The site on this secreted bacterial protein posed a mixed chemical problem: its strands exposed aromatic and aliphatic side chains among charged residues and backbone groups available for hydrogen bonding. A binder had to cover the nonpolar surface while accommodating its polar neighbours. All structures and outcomes here were computed, and none was measured at the bench.

Target sequence: MNRFSLPRPDARQCVAGLGFSALLLLASSANAAACRDITSVQQSADATRNTSMGGHVTQHIYGMTPPSGSSQKDKTLFKSRGNYDAAWRQYGYIDNPVACSGNSKFQVVSLEKLHMGKIDAYSCKQADGQGACTRWDTYMAKEISYGFVLKDGKWILNTLYPVPLD

Starting 72-residue minibinder: DEARAQLADYLEDLAELAKKDLKKGVRIRKRLKNNFVREDFGISEEEFDSAFESVFRDAGFSDDVIEAFLKR

A model of the two together, with the target as the first chain:
Amino acid sequence: MNRFSLPRPDARQCVAGLGFSALLLLASSANAAACRDITSVQQSADATRNTSMGGHVTQHIYGMTPPSGSSQKDKTLFKSRGNYDAAWRQYGYIDNPVACSGNSKFQVVSLEKLHMGKIDAYSCKQADGQGACTRWDTYMAKEISYGFVLKDGKWILNTLYPVPLD
Amino acid sequence: DEARAQLADYLEDLAELAKKDLKKGVRIRKRLKNNFVREDFGISEEEFDSAFESVFRDAGFSDDVIEAFLKR
């Protein structure tokens, strides 16, 4: 099958216009959109809408109920909805956001690159019957992981969590 | 199916991360395994580990490194 021409817009230099123009348009369209710019991803990033769109972010937010059949136990949590919201908001400004192609993508970003101050996170040790965390260790997060999946033909924010230290 | 295709792509991203920072790769693998196995995606631990081995082998990791991941 064809390889796409990487380095040059094209080839015949500037001559073989028609063929290379069509090829350049196809190469241009071959670039996947950044996950964060996809409308369904932006919509699913709202923690109150995420579960109904198929995501799992509420299993990582202290004070929210995880999706049915899921639990916050043994997961890392943002201390608050506000810290979760800030992590998503600041992701909007990083350089080189991952492009959504294939069936899933994830990206890990430091708090420094997110321009976030120190944030405490929870490492959940126990959960109640609804899966909500009842006992935890507190740690200082250094990085956030952003996970995207293609769900029923639409990209969504599947998960967003403070990366565990160990 | 959809879950298995998603797992394969996440594992490819993990392999790229692990090439840059092996210790971080180990920590993220633990999270991914917990999410796919414990979140009832219908993927067993054996299936997860088999997919992990396949992707990491294709990415160029040695069998010794892969085995070290599996022991953690």

In the starting model, the binder's first helix lay along target residues 103–108 and 148–152, while its second helix reached target Glu143, Tyr161, Val163, Asp74 and Lys75. Each variant was made from, and compared with, the parent sequence, meaning the best design up to that point.

With glycine in place of Asp9, the design was predicted to be a far superior binder. The aspartate, in the first helix, had hydrogen-bonded to the side chain and backbone of target Asn103. Glycine merely grazed target Ser104, but binder Tyr10 gained contact with target Phe148. Removing the side chain may have let the helix settle closer. Gly9 entered the parent sequence.

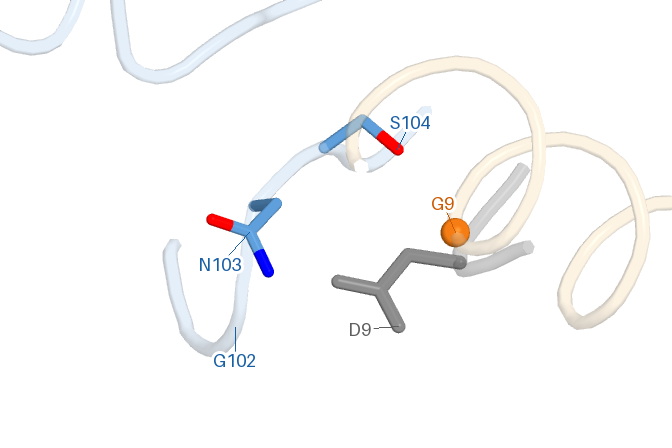
Glycine in place of Asp9 near target Asn103 and Ser104, with the old side chain gray, the new residue orange and target residues blue. Throughout, dashed lines are the polar contacts of just the one model drawn; the description keeps to bonds found in a majority of the models.

Tyrosine in place of Leu32 underperformed the parent sequence by a wide predicted margin. Leucine, in the second helix, had only brushed target Phe106. Tyrosine rested against it, but binder Tyr10 lost target Phe148, and binder Glu2 and Asn34 lost polar contacts. The larger ring probably shifted the binder.

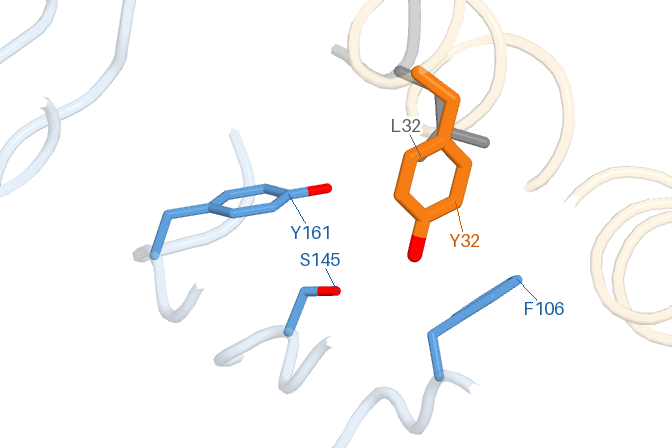
Tyrosine in place of Leu32, with target Phe106, Ser145 and Tyr161.

With asparagine in place of Gly9, the complex was expected to form far less readily. Glycine had sat lightly by target Ser104, whereas this variant could not be placed reliably on the target. Since aspartate had also fared poorly, the likely difficulty was bulk rather than charge.

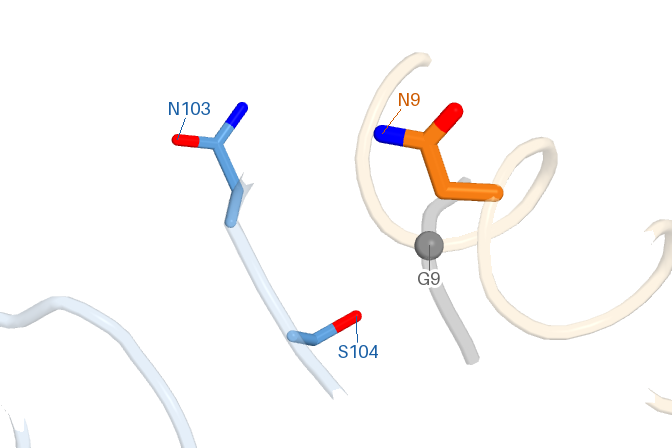
Asparagine in place of Gly9, with target Asn103 and Ser104.

Valine in place of Ala5 greatly weakened the modelled association. Both residues touched target Asn103 from the first helix, so the contacts did not explain the result. Valine's branched side chain is less suited to helices, which may have contributed.

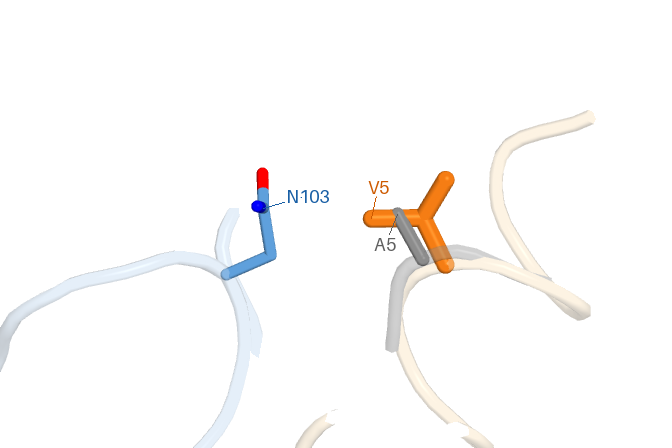
Valine in place of Ala5, with target Asn103.

Given arginine in place of Asn35 and glutamine in place of Glu39, predicted binding dropped sharply. Both original residues, one in the second helix and one in the following loop, had hydrogen-bonded to target Gln59. The variant had no dependable binding position, and neither substitution could be blamed individually.

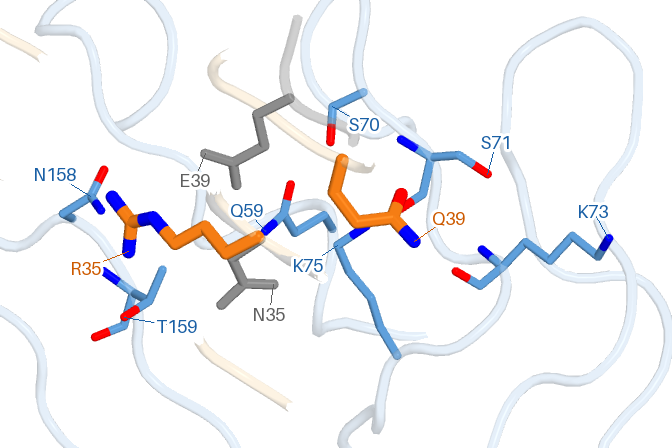
Arginine in place of Asn35 and glutamine in place of Glu39, laid onto the parent's pose near target Gln59, Ser70 and Lys75.

With asparagine in place of Gln6, the binder was expected to hold the target less tightly. The shorter amide kept its contacts with target Ser104 and Val149 but lost the hydrogen bond to the backbone of target Leu150, apparently for lack of reach. Binder Phe41 also lost contact with target His56.

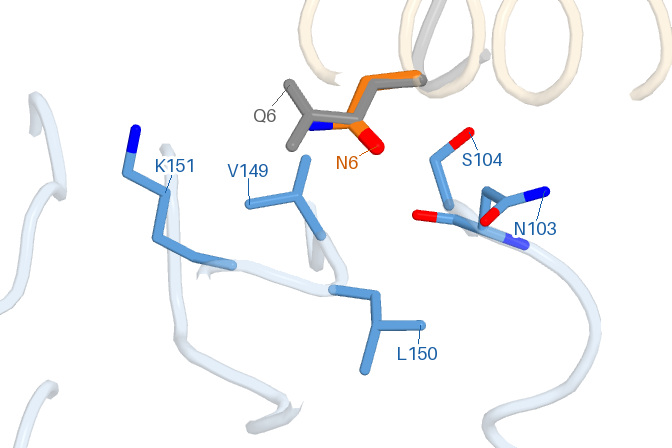
Asparagine in place of Gln6, with target Ser104, Val149 and Leu150.

Valine in place of Ile28 made a predicted inferior binder. From the second helix, isoleucine had spanned target Phe106 and Val163. Valine, one carbon smaller, retained only Phe106, probably leaving this hydrophobic patch underfilled.

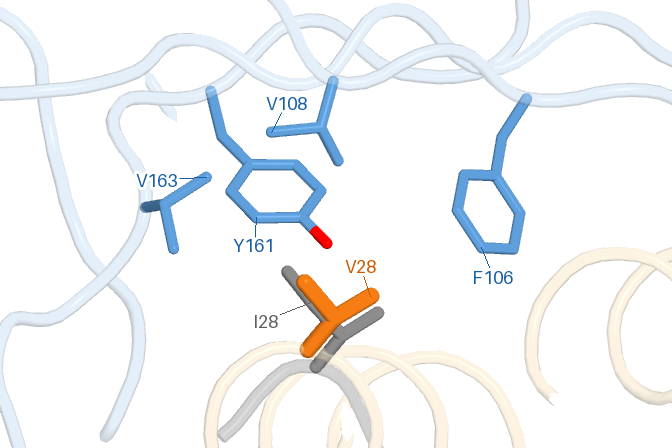
Valine in place of Ile28, with target Phe106, Val108 and Val163.

Valine in place of Asn34 outperformed the parent sequence in the predictions. Asparagine, in the second helix, had hydrogen-bonded to the backbone of target Asp74; valine instead nestled against target Asp74 and Lys75. Charged residues also carry nonpolar carbons, and covering those may have been worth more than the hydrogen bond. Val34 was carried forward.

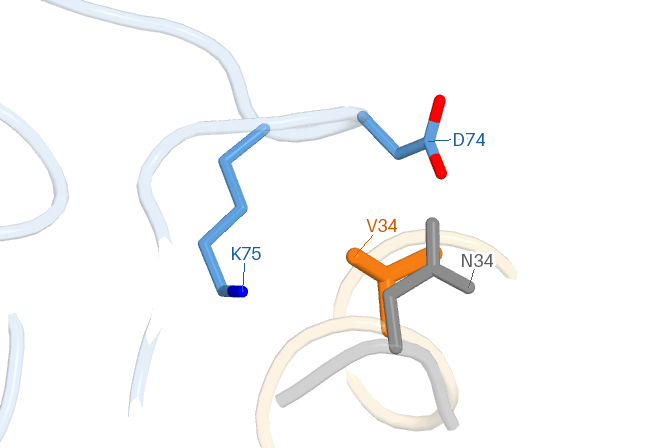
Valine in place of Asn34, with target Asp74 and Lys75.

With arginine in place of Glu2, the modelled complex formed much less readily. Near the start of the first helix, glutamate had lain against target Lys151, formed a salt bridge with it and hydrogen-bonded to the backbone of target Asp152, despite the like charge there. Arginine traded all this for a salt bridge to Asp152, apparently a poor exchange even though binder Glu39 gained contacts with target Ser70 and Lys75.

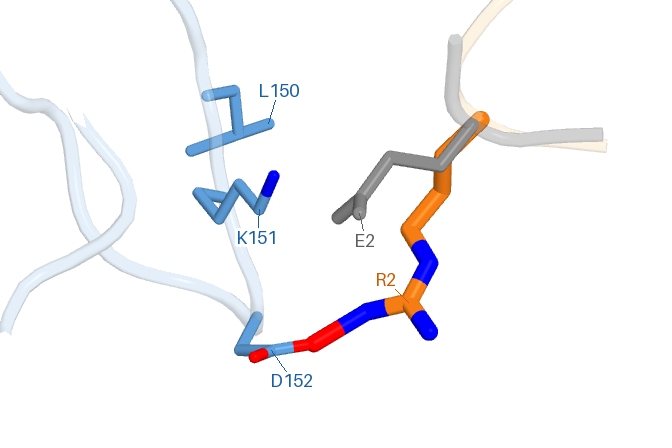
Arginine in place of Glu2, with target Lys151 and Asp152.

Serine in place of Asp13 severely weakened the predicted association. The aspartate, midway along the first helix, had paired with the charge of target Lys105 and hydrogen-bonded to the backbone of target Phe106. Serine still touched Phe106 but made neither polar interaction. Binder Tyr10 also lost hold of target Phe148, suggesting that Asp13 helped seat the helix.

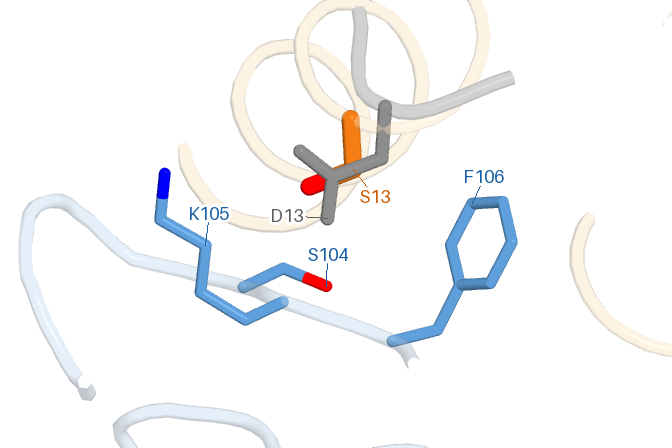
Serine in place of Asp13, with target Lys105 and Phe106.

Given isoleucine in place of Leu32, computed binding stayed about level. Isoleucine met target Phe106 more fully than leucine had, and binder Glu39 gained contacts with target Ser70 and Lys75, without clear benefit. The position seemed to accept a leucine-sized residue, though not tyrosine. The parent sequence kept Leu32.

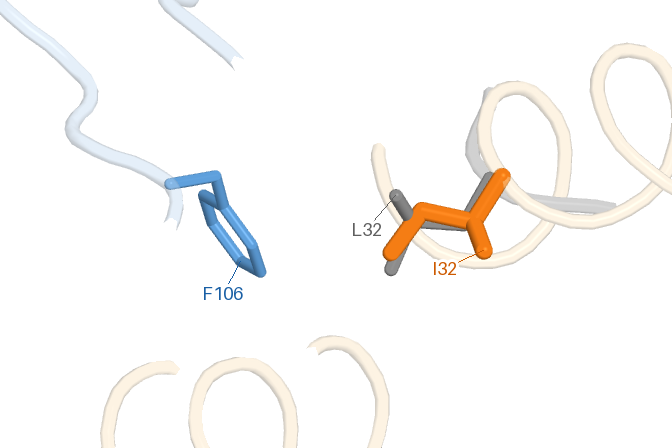
Isoleucine in place of Leu32, with target Phe106.

With arginine in place of Glu2 and glutamate in place of Asn35, the binder was predicted to bind far less tightly. Arg2 again exchanged the glutamate's contacts for a salt bridge to target Asp152. Glu35 hydrogen-bonded to target His60, where asparagine had made only glancing contacts. Because Arg2 alone had been very unfavourable, the effect of Glu35 remained uncertain.

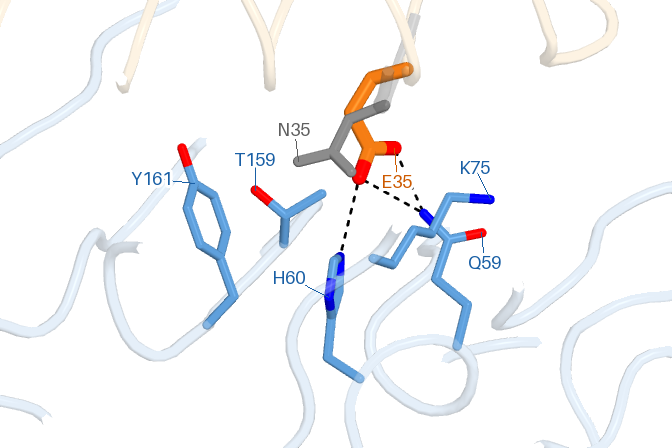
Glutamate in place of Asn35, with target Gln59, His60 and Lys75.

Arginine in place of Glu2 with methionine in place of Ile28 gave a much inferior binder in the model. Arg2 behaved as before. Methionine kept target Val108 and Val163 but gave up target Phe106, which isoleucine had also covered. That loss could not be weighed separately from the cost of Arg2.

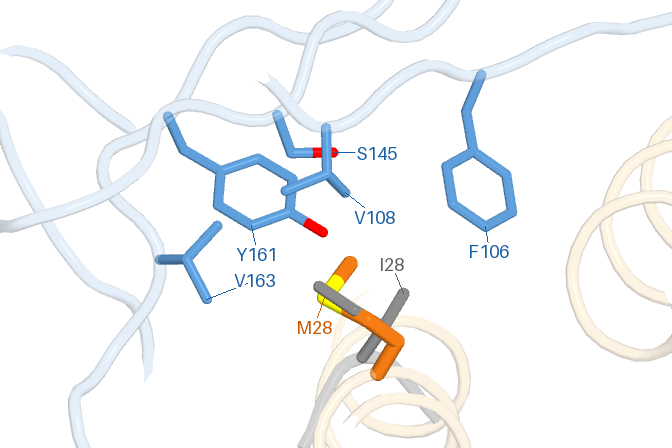
Methionine in place of Ile28, with target Phe106, Val108 and Val163.

Aspartate in place of both Glu2 and Gly9 fell far behind the parent sequence in predicted binding. Asp2 kept the charge but, being shorter, made no lasting contact with the target. Asp9 recovered its hydrogen bonds to target Asn103, while binder Tyr10 lost contact with target Gly147 and Phe148. This echoed the earlier results at position 9, although either substitution could have contributed.

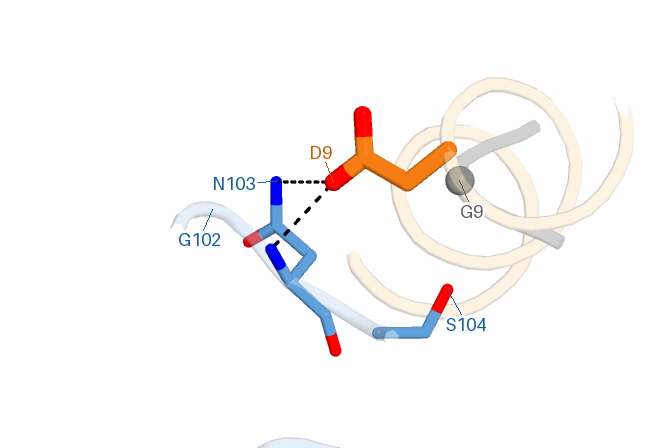
Aspartate in place of Gly9, with target Asn103 and Ser104.

With glutamine in place of Glu2, the complex was predicted to form about as readily. Glutamine lost the salt bridge but stayed against target Lys151, kept the hydrogen bond to the backbone of target Asp152 and added one to its side chain, relieving the like-charge pairing. Length and hydrogen bonding thus appeared to matter more than negative charge. The parent sequence retained Glu2.

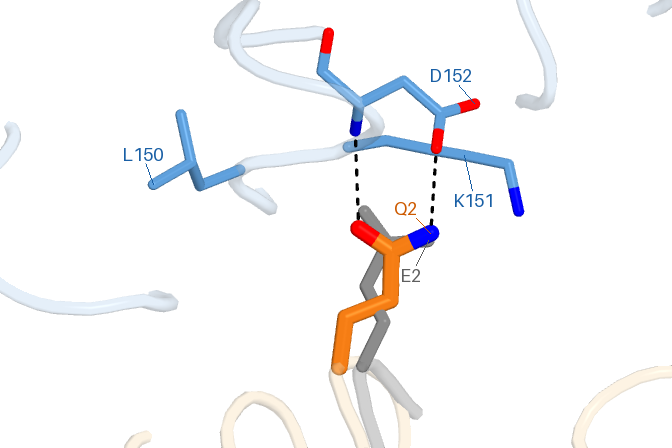
Glutamine in place of Glu2, with target Lys151 and Asp152.

Glutamine in place of Arg31, together with tyrosine in place of Phe41, strengthened the modelled association. Arginine, in the second helix, had hydrogen-bonded to the backbone of target Asp74. Glutamine bonded instead to the backbone and side chain of target Thr76, kept target Tyr161 and Pro164, and touched target Lys75, where a neutral residue may sit more comfortably. In the loop, tyrosine preserved the ring's contact with target His56 and added a hydrogen bond to it. Both substitutions were kept, and neither could be credited alone.

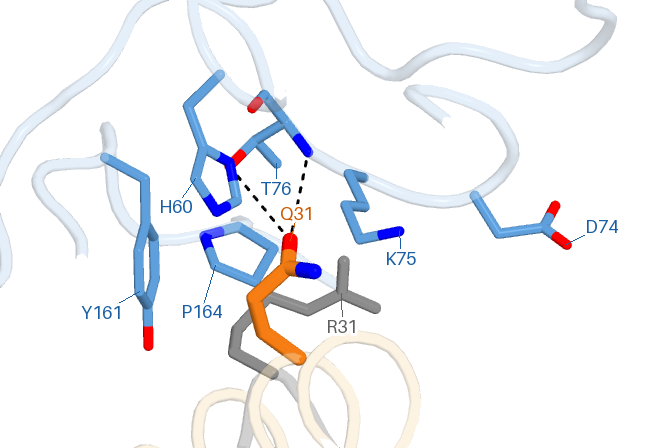
Glutamine in place of Arg31, with target Asp74, Lys75, Thr76 and Tyr161.

The best design overall therefore carried Gly9, Gln31, Val34 and Tyr41. It was predicted to bind far better than the starting design, with a confidently modelled interface.

Final sequence: DEARAQLAGYLEDLAELAKKDLKKGVRIRKQLKVNFVREDYGISEEEFDSAFESVFRDAGFSDDVIEAFLKR

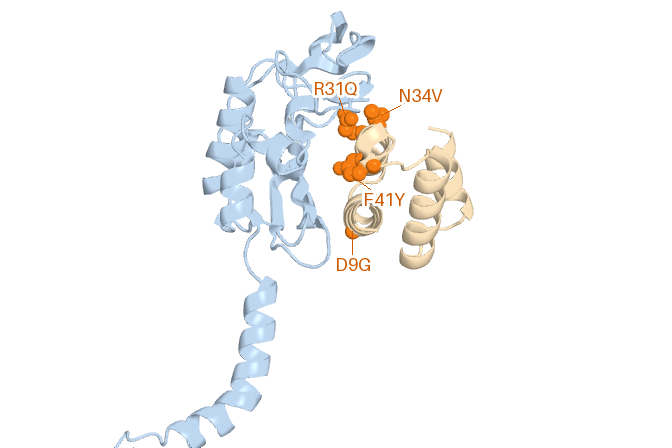
The final complex, with the target pale blue, the binder pale orange and side chains that differ from the start as orange spheres.

The predictions favoured a first helix fitted closely to the target's strands: glycine at binder position 9, alanine at 5, Gln6 reaching the backbone of target Leu150, and Asp13 pairing with target Lys105. Position 2 suited glutamate or glutamine against target Lys151 and Asp152. Binder Tyr10, Leu14, Leu17 and Ile28 covered the hydrophobic surface around target Phe106, and binder Lys24 paired with target Glu143, although of these only Ile28 was varied. Farther along, the models favoured valine at 34 against target Asp74 and Lys75 and, as a pair, Gln31 and Tyr41 hydrogen-bonding to target Thr76 and His56. They disfavoured added bulk at 5, 9 and 32, shorter side chains at 6, 13 and 28, arginine at 2, and the combination of Arg35 with Gln39.